# Mutating a nanobody against a carboxymuconolactone decarboxylase-like protein

The target was a carboxymuconolactone decarboxylase-like domain-containing protein from Limosilactobacillus fermentum; the sequence used may represent one domain of it.

Target sequence: MRDRSFLTVTALITKGAFEQLPYHMQTAKANGITKEEIAEMITQLAFYVGWPNAWSAFNIAKEVWGD

Starting nanobody (VHH): QVQLVESGGGLVQAGGSLRLSCAASGFTSSIIATWWYRQAPGKEREWVAAIESKYGNAWYADSVKGRFTISRDNAKNTVYLQMNSLKPEDTAVYYCNVLRLDSNFDLYMYWGQGTQVTVSA

The site was largely helical, combining the target's aromatic F47, Y48, W51, W55 and F58 with polar T43 and Q44 and charged K35, E40 and K62. Residues are numbered sequentially along each chain, without an antibody numbering scheme.

Each trial mutated the template, meaning the best design up to that point. All structures and changes in binding were predicted by computation, and none was measured.

## Trial 1: W59→M

W59→M in CDR2 lowered predicted affinity and was not kept. The tryptophan had rested against target F47 and Y48, whereas the methionine variant could not be placed reliably. A thin, flexible chain was probably a poor substitute for a broad ring against these aromatics.

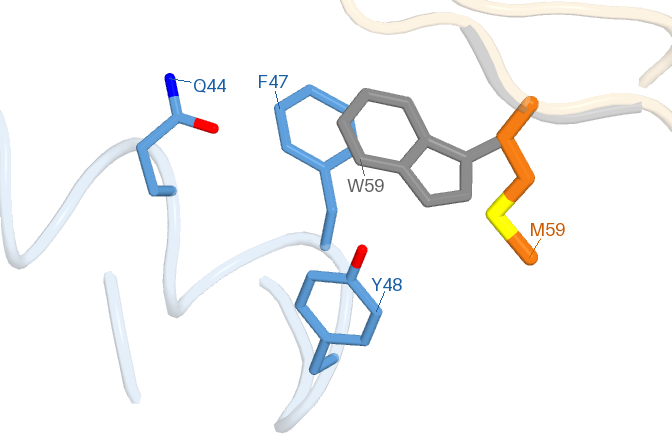
W59→M overlaid on the earlier pose near target Q44, F47 and Y48, with the old side chain gray, the new one orange and target residues blue. Here and below, any dashes link polar atoms that lie close in one sampled model; the text counts only contacts that most of the models share.

## Trial 2: D106→G

With D106→G in CDR3, predicted affinity was higher, and the variant became the template. The aspartate's salt bridge to target K62 disappeared, and glycine made no lasting contact. However, binder N104 now lay against target D67 and hydrogen-bonded to its backbone, while binder E52 no longer sat near the like-charged target E40. Glycine may have let the loop settle into an arrangement worth more than the salt bridge.

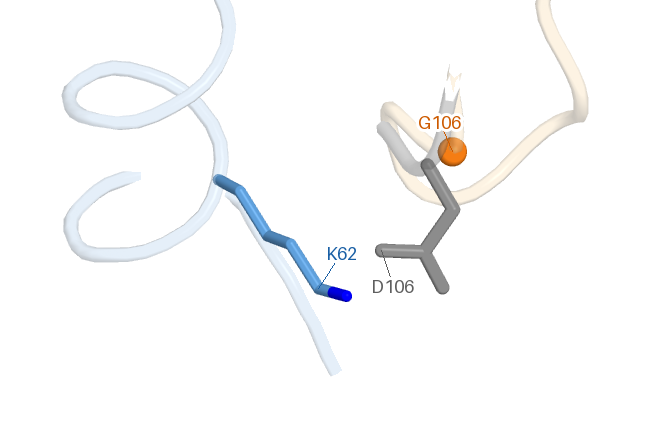
D106→G beside target K62.

## Trial 3: I32→L

I32→L in CDR1 made predicted affinity much lower, so isoleucine stayed. It had packed against target T43, while leucine only grazed A39 and T43. Binder N104 also lost its hydrogen bond to target D67, and binder E52 left target F47 and came near E40 again. Moving a single side-chain branch apparently disturbed the fit well beyond CDR1.

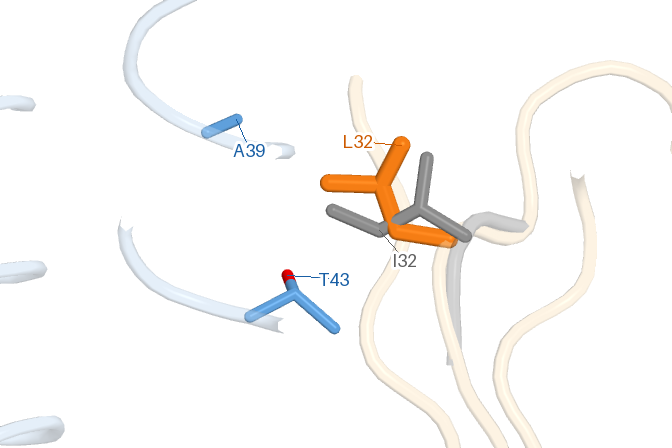
I32→L near target A39 and T43, with the old binder overlaid on the new pose.

## Trial 4: I32→L, N57→D and G106→N

Combining I32→L, N57→D and G106→N gave lower predicted affinity, and the template stood. Binder residue 32 traded target T43 for F58. D57 turned a marginal contact with target Q44 into a hydrogen bond, and N106 formed one to target K62 where glycine had none. These bonds did not yield a net gain, perhaps because leucine fitted poorly and binder E52 again approached target E40.

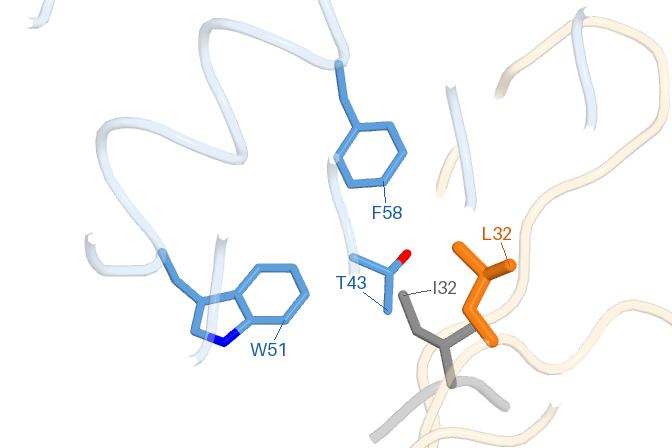
I32→L among target T43, W51 and F58.

## Trial 5: M109→Q

M109→Q in CDR3 left predicted affinity essentially unchanged, and the template kept methionine. Both side chains lay against target W55, suggesting that a polar chain of similar length could supply this contact.

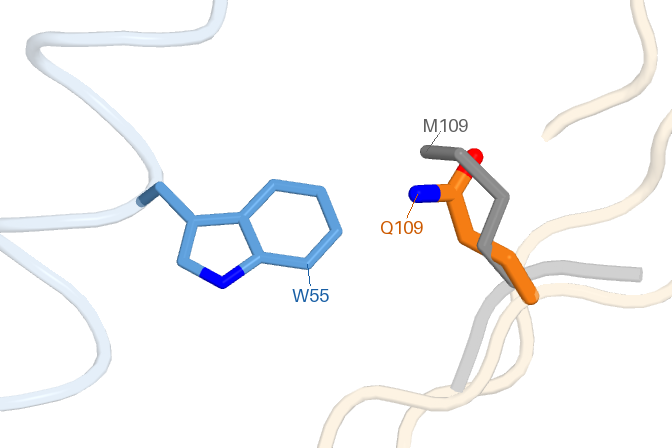
M109→Q beside target W55.

## Trial 6: I32→L and N104→H

After I32→L and N104→H, predicted affinity was far lower, and both were discarded. Leucine met target A39 and F58 instead of T43. Histidine hydrogen-bonded to target D67 but lacked asparagine's packing and backbone bond there, and binder L101 lost target F58. Since I32→L alone had been very costly, histidine's share was unclear.

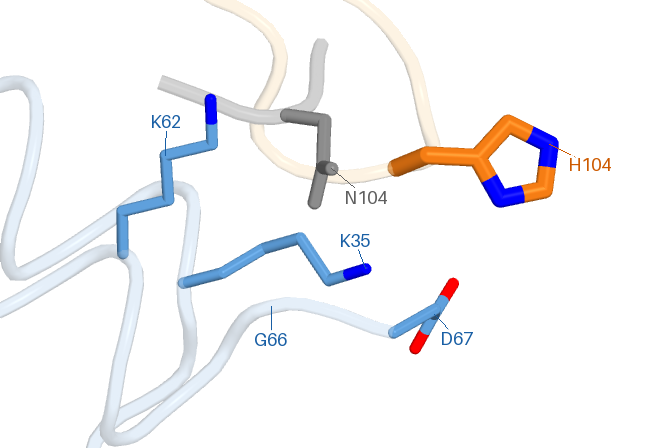
N104→H with target K35, K62, G66 and D67.

## Trial 7: E52→H

E52→H in CDR2 sharply lowered predicted affinity and was dropped. Histidine kept glutamate's contact with target F47 and added T43, while binder Y55 gained a hydrogen bond to target E40. The contacts did not explain the loss.

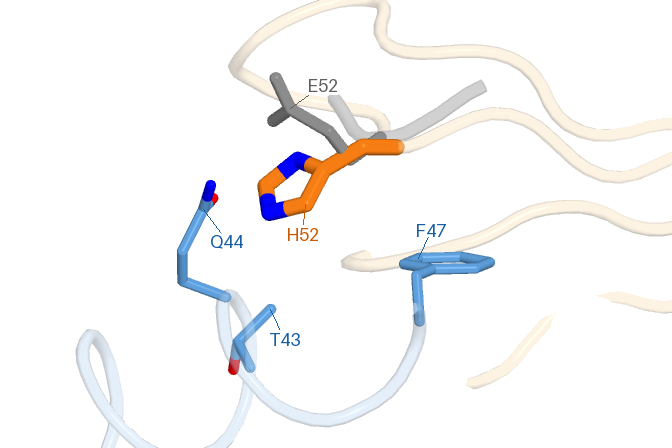
E52→H near target T43, Q44 and F47.

## Trial 8: N104→H and G106→N

The pair N104→H and G106→N had lower predicted affinity than the template and was set aside. Histidine gave up asparagine's hold on target D67 and merely brushed K62. Binder N106 hydrogen-bonded to that lysine, but binder E52 was again close to target E40. As in trial 2, the arrangement that engaged D67 seemed preferable to a polar link from position 106 to K62.

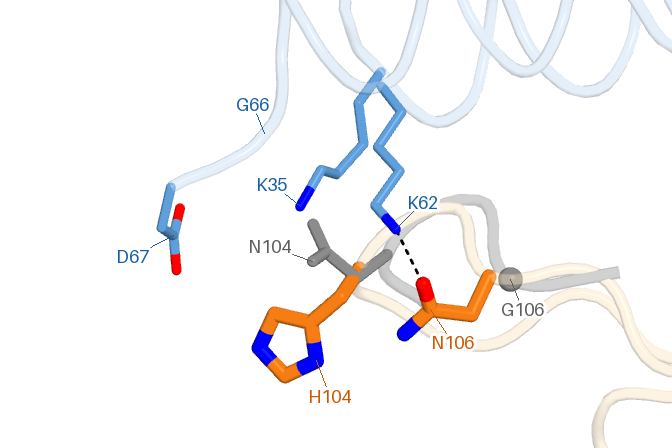
N104→H and G106→N with target K35, K62, G66 and D67.

## Trial 9: A33→D

For A33→D in CDR1, predicted affinity was much lower, and alanine was retained. Its methyl group had sat against target F47; the variant had no dependable pose. A larger, charged group would probably be costly to bury against that ring, which offers no compensating charge.

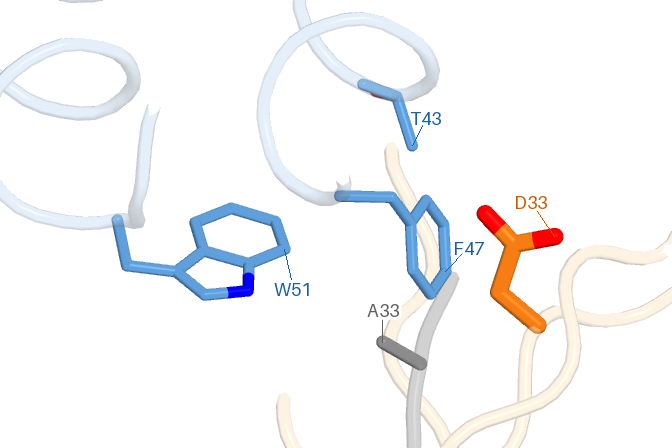
A33→D near target T43, F47 and W51.

## Trial 10: L99→Q, N104→G and L107→F

Together, L99→Q, N104→G and L107→F lowered predicted affinity greatly, and none was kept. In the template, L99 touched target W51 and W55, N104 held target D67, and L107 touched target W55 and F58. The variant's placement was uncertain. Added polarity, a lost hydrogen bond or extra bulk could each have contributed.

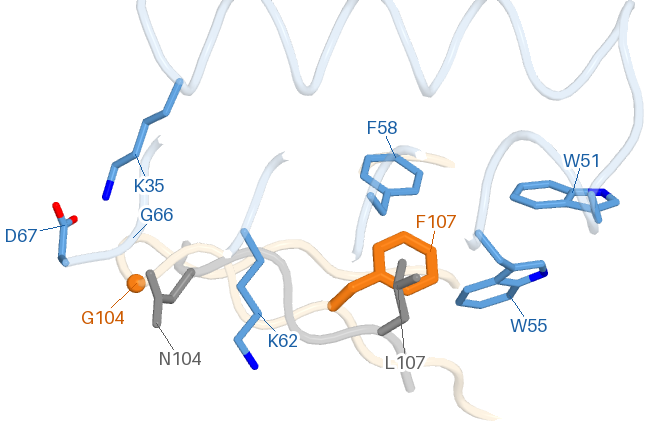
L107→F and N104→G with target residues including W55, F58, K62 and D67.

## Trial 11: L107→I

L107→I in CDR3 resulted in lower predicted affinity, so leucine remained. Both isomers contacted target W55 and F58, leaving no obvious cause. Isoleucine branches closer to the backbone and may have fitted these rings less comfortably.

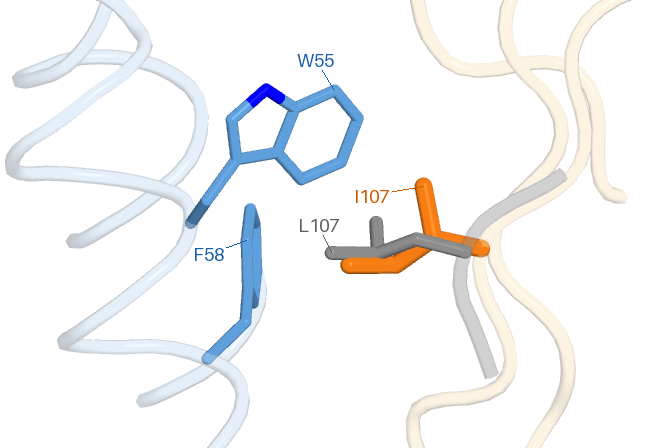
L107→I beside target W55 and F58.

## Trial 12: Y55→P and N57→S

Y55→P and N57→S in CDR2 raised predicted affinity, and both entered the template. Tyrosine's packing against target Q44 dwindled to a glancing contact from proline, and residue 57 went from skimming Q44 to skimming Y48. Elsewhere, binder I32 gained target W51, and binder W35 and A50 packed against target F47. A reshaped CDR2 may have seated the nanobody better on the aromatic surface, though neither mutation was tested alone.

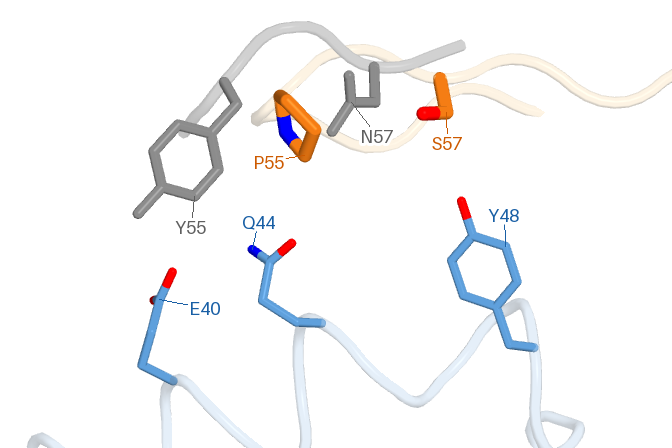
Y55→P and N57→S near target E40, Q44 and Y48.

## Trial 13: I32→L and E52→H

With I32→L and E52→H, predicted affinity fell far below the template's, and the pair was rejected. Leucine kept target T43 and added A39, E40 and F58, but lost W51. Histidine left target F47 for E40, T43 and Q44, hydrogen-bonding to the E40 backbone. Binder A33 and L99 also lost target F47 and W55, respectively. The new contacts seemingly could not replace that aromatic packing.

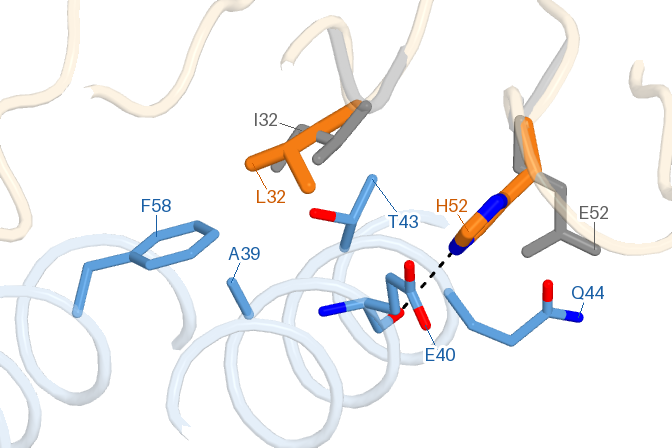
I32→L and E52→H near target A39, E40, T43, Q44 and F58, with the old binder overlaid on the new pose.

## Trial 14: S57→N, S103→N and M109→Q

S57→N, S103→N and M109→Q produced higher predicted affinity, and all were carried forward. The restored N57 hydrogen-bonded to target Y48, which serine had scarcely reached. N103 preserved a backbone hydrogen bond to target K35, and Q109 still lay against target W55. The bond to Y48 was a plausible source of the gain, but its effect was not isolated.

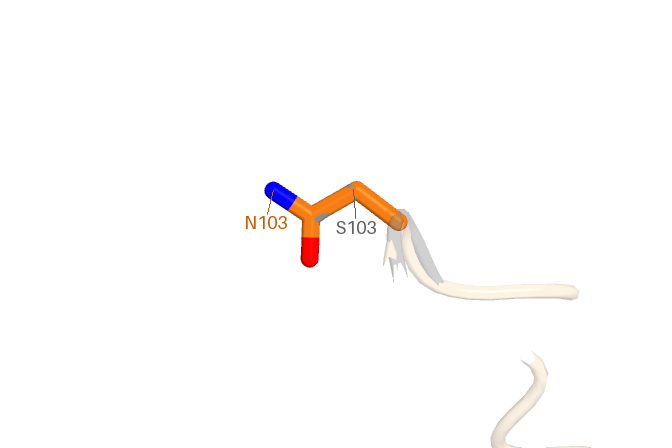
S103→N, with no target residue near enough to be drawn.

## Trial 15: W59→Y, L107→Y and Q109→G

Introducing W59→Y, L107→Y and Q109→G made predicted affinity much lower, leaving the template unchanged. W59 had covered target F47 and Y48, L107 target W55 and F58, and Q109 target W55. No reliable pose emerged for the variant. A smaller ring at 59, a bulkier group at 107 and no side chain at 109 may each have spoiled the fit.

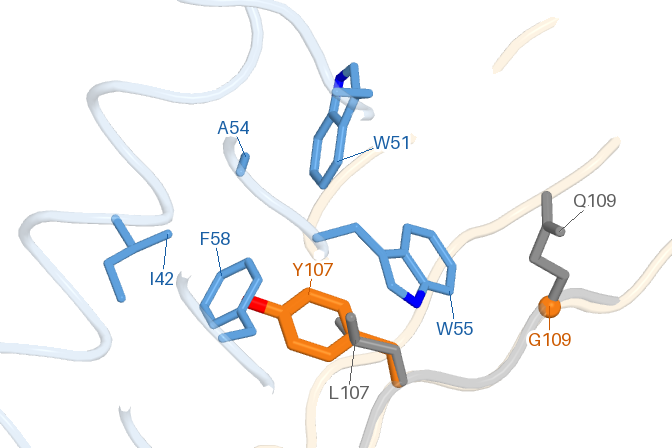
L107→Y and Q109→G overlaid on the earlier pose near target I42, W51, A54, W55 and F58.

## Trial 16: I32→A

I32→A caused a large drop in predicted affinity and was not adopted. Isoleucine had spanned target T43 and W51, and the alanine variant could not be positioned with confidence. Taken with the leucine result, this suggested that both size and branching mattered here.

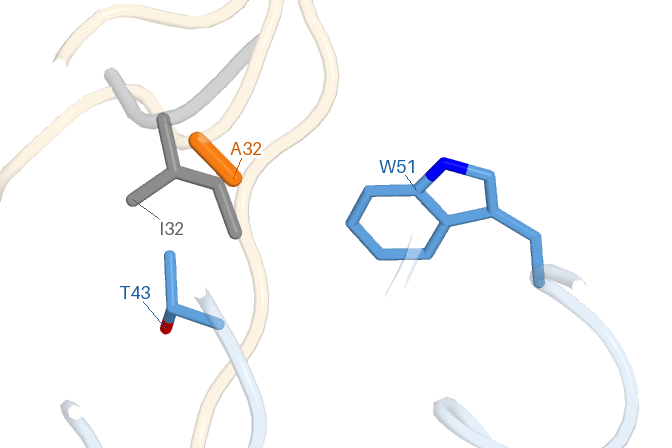
I32→A overlaid on the earlier pose beside target T43 and W51.

## The final design

The best design was the template from trial 14, which differed from the start by Y55→P, S103→N, D106→G and M109→Q. Its predicted affinity was much higher than the starting nanobody's, and its interface was modelled with confidence.

Final sequence: QVQLVESGGGLVQAGGSLRLSCAASGFTSSIIATWWYRQAPGKEREWVAAIESKPGNAWYADSVKGRFTISRDNAKNTVYLQMNSLKPEDTAVYYCNVLRLDNNFGLYQYWGQGTQVTVSA

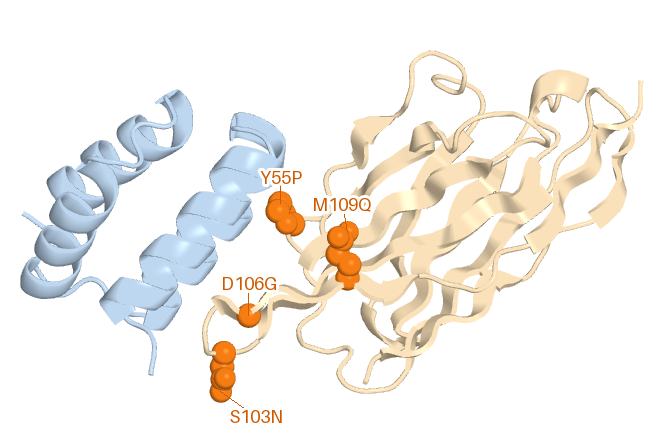
The final complex, with the target pale blue, the binder pale orange and side chains that differ from the start as orange spheres.

## What this target wants from a binder

The predictions favored closely fitted hydrophobic side chains over the target's aromatic surface. On the binder, that meant isoleucine at 32 against T43 and W51, a small alanine at 33 against F47, tryptophan at 59 over F47 and Y48, and leucine at 107 against W55 and F58. Binder W35, L99, L101 and F105 completed the packing, though their individual contributions were untested. Glutamate was preferred to histidine at 52, while 109 accepted methionine or glutamine.

Around this core, the predictions favored glycine at binder position 106, with N104 reaching the backbone of target D67. Proline at 55 and an asparagine at 57 bonded to target Y48 also belonged to the favored design, although both entered alongside other mutations.

The predictions argued against placing an acidic residue at 33, shrinking 32 or 59, or shifting the branch point at 32 or 107. Extra hydrogen bonds or a salt bridge did not ensure higher predicted affinity, and the favored loop changes were ones that left the aromatic surface covered.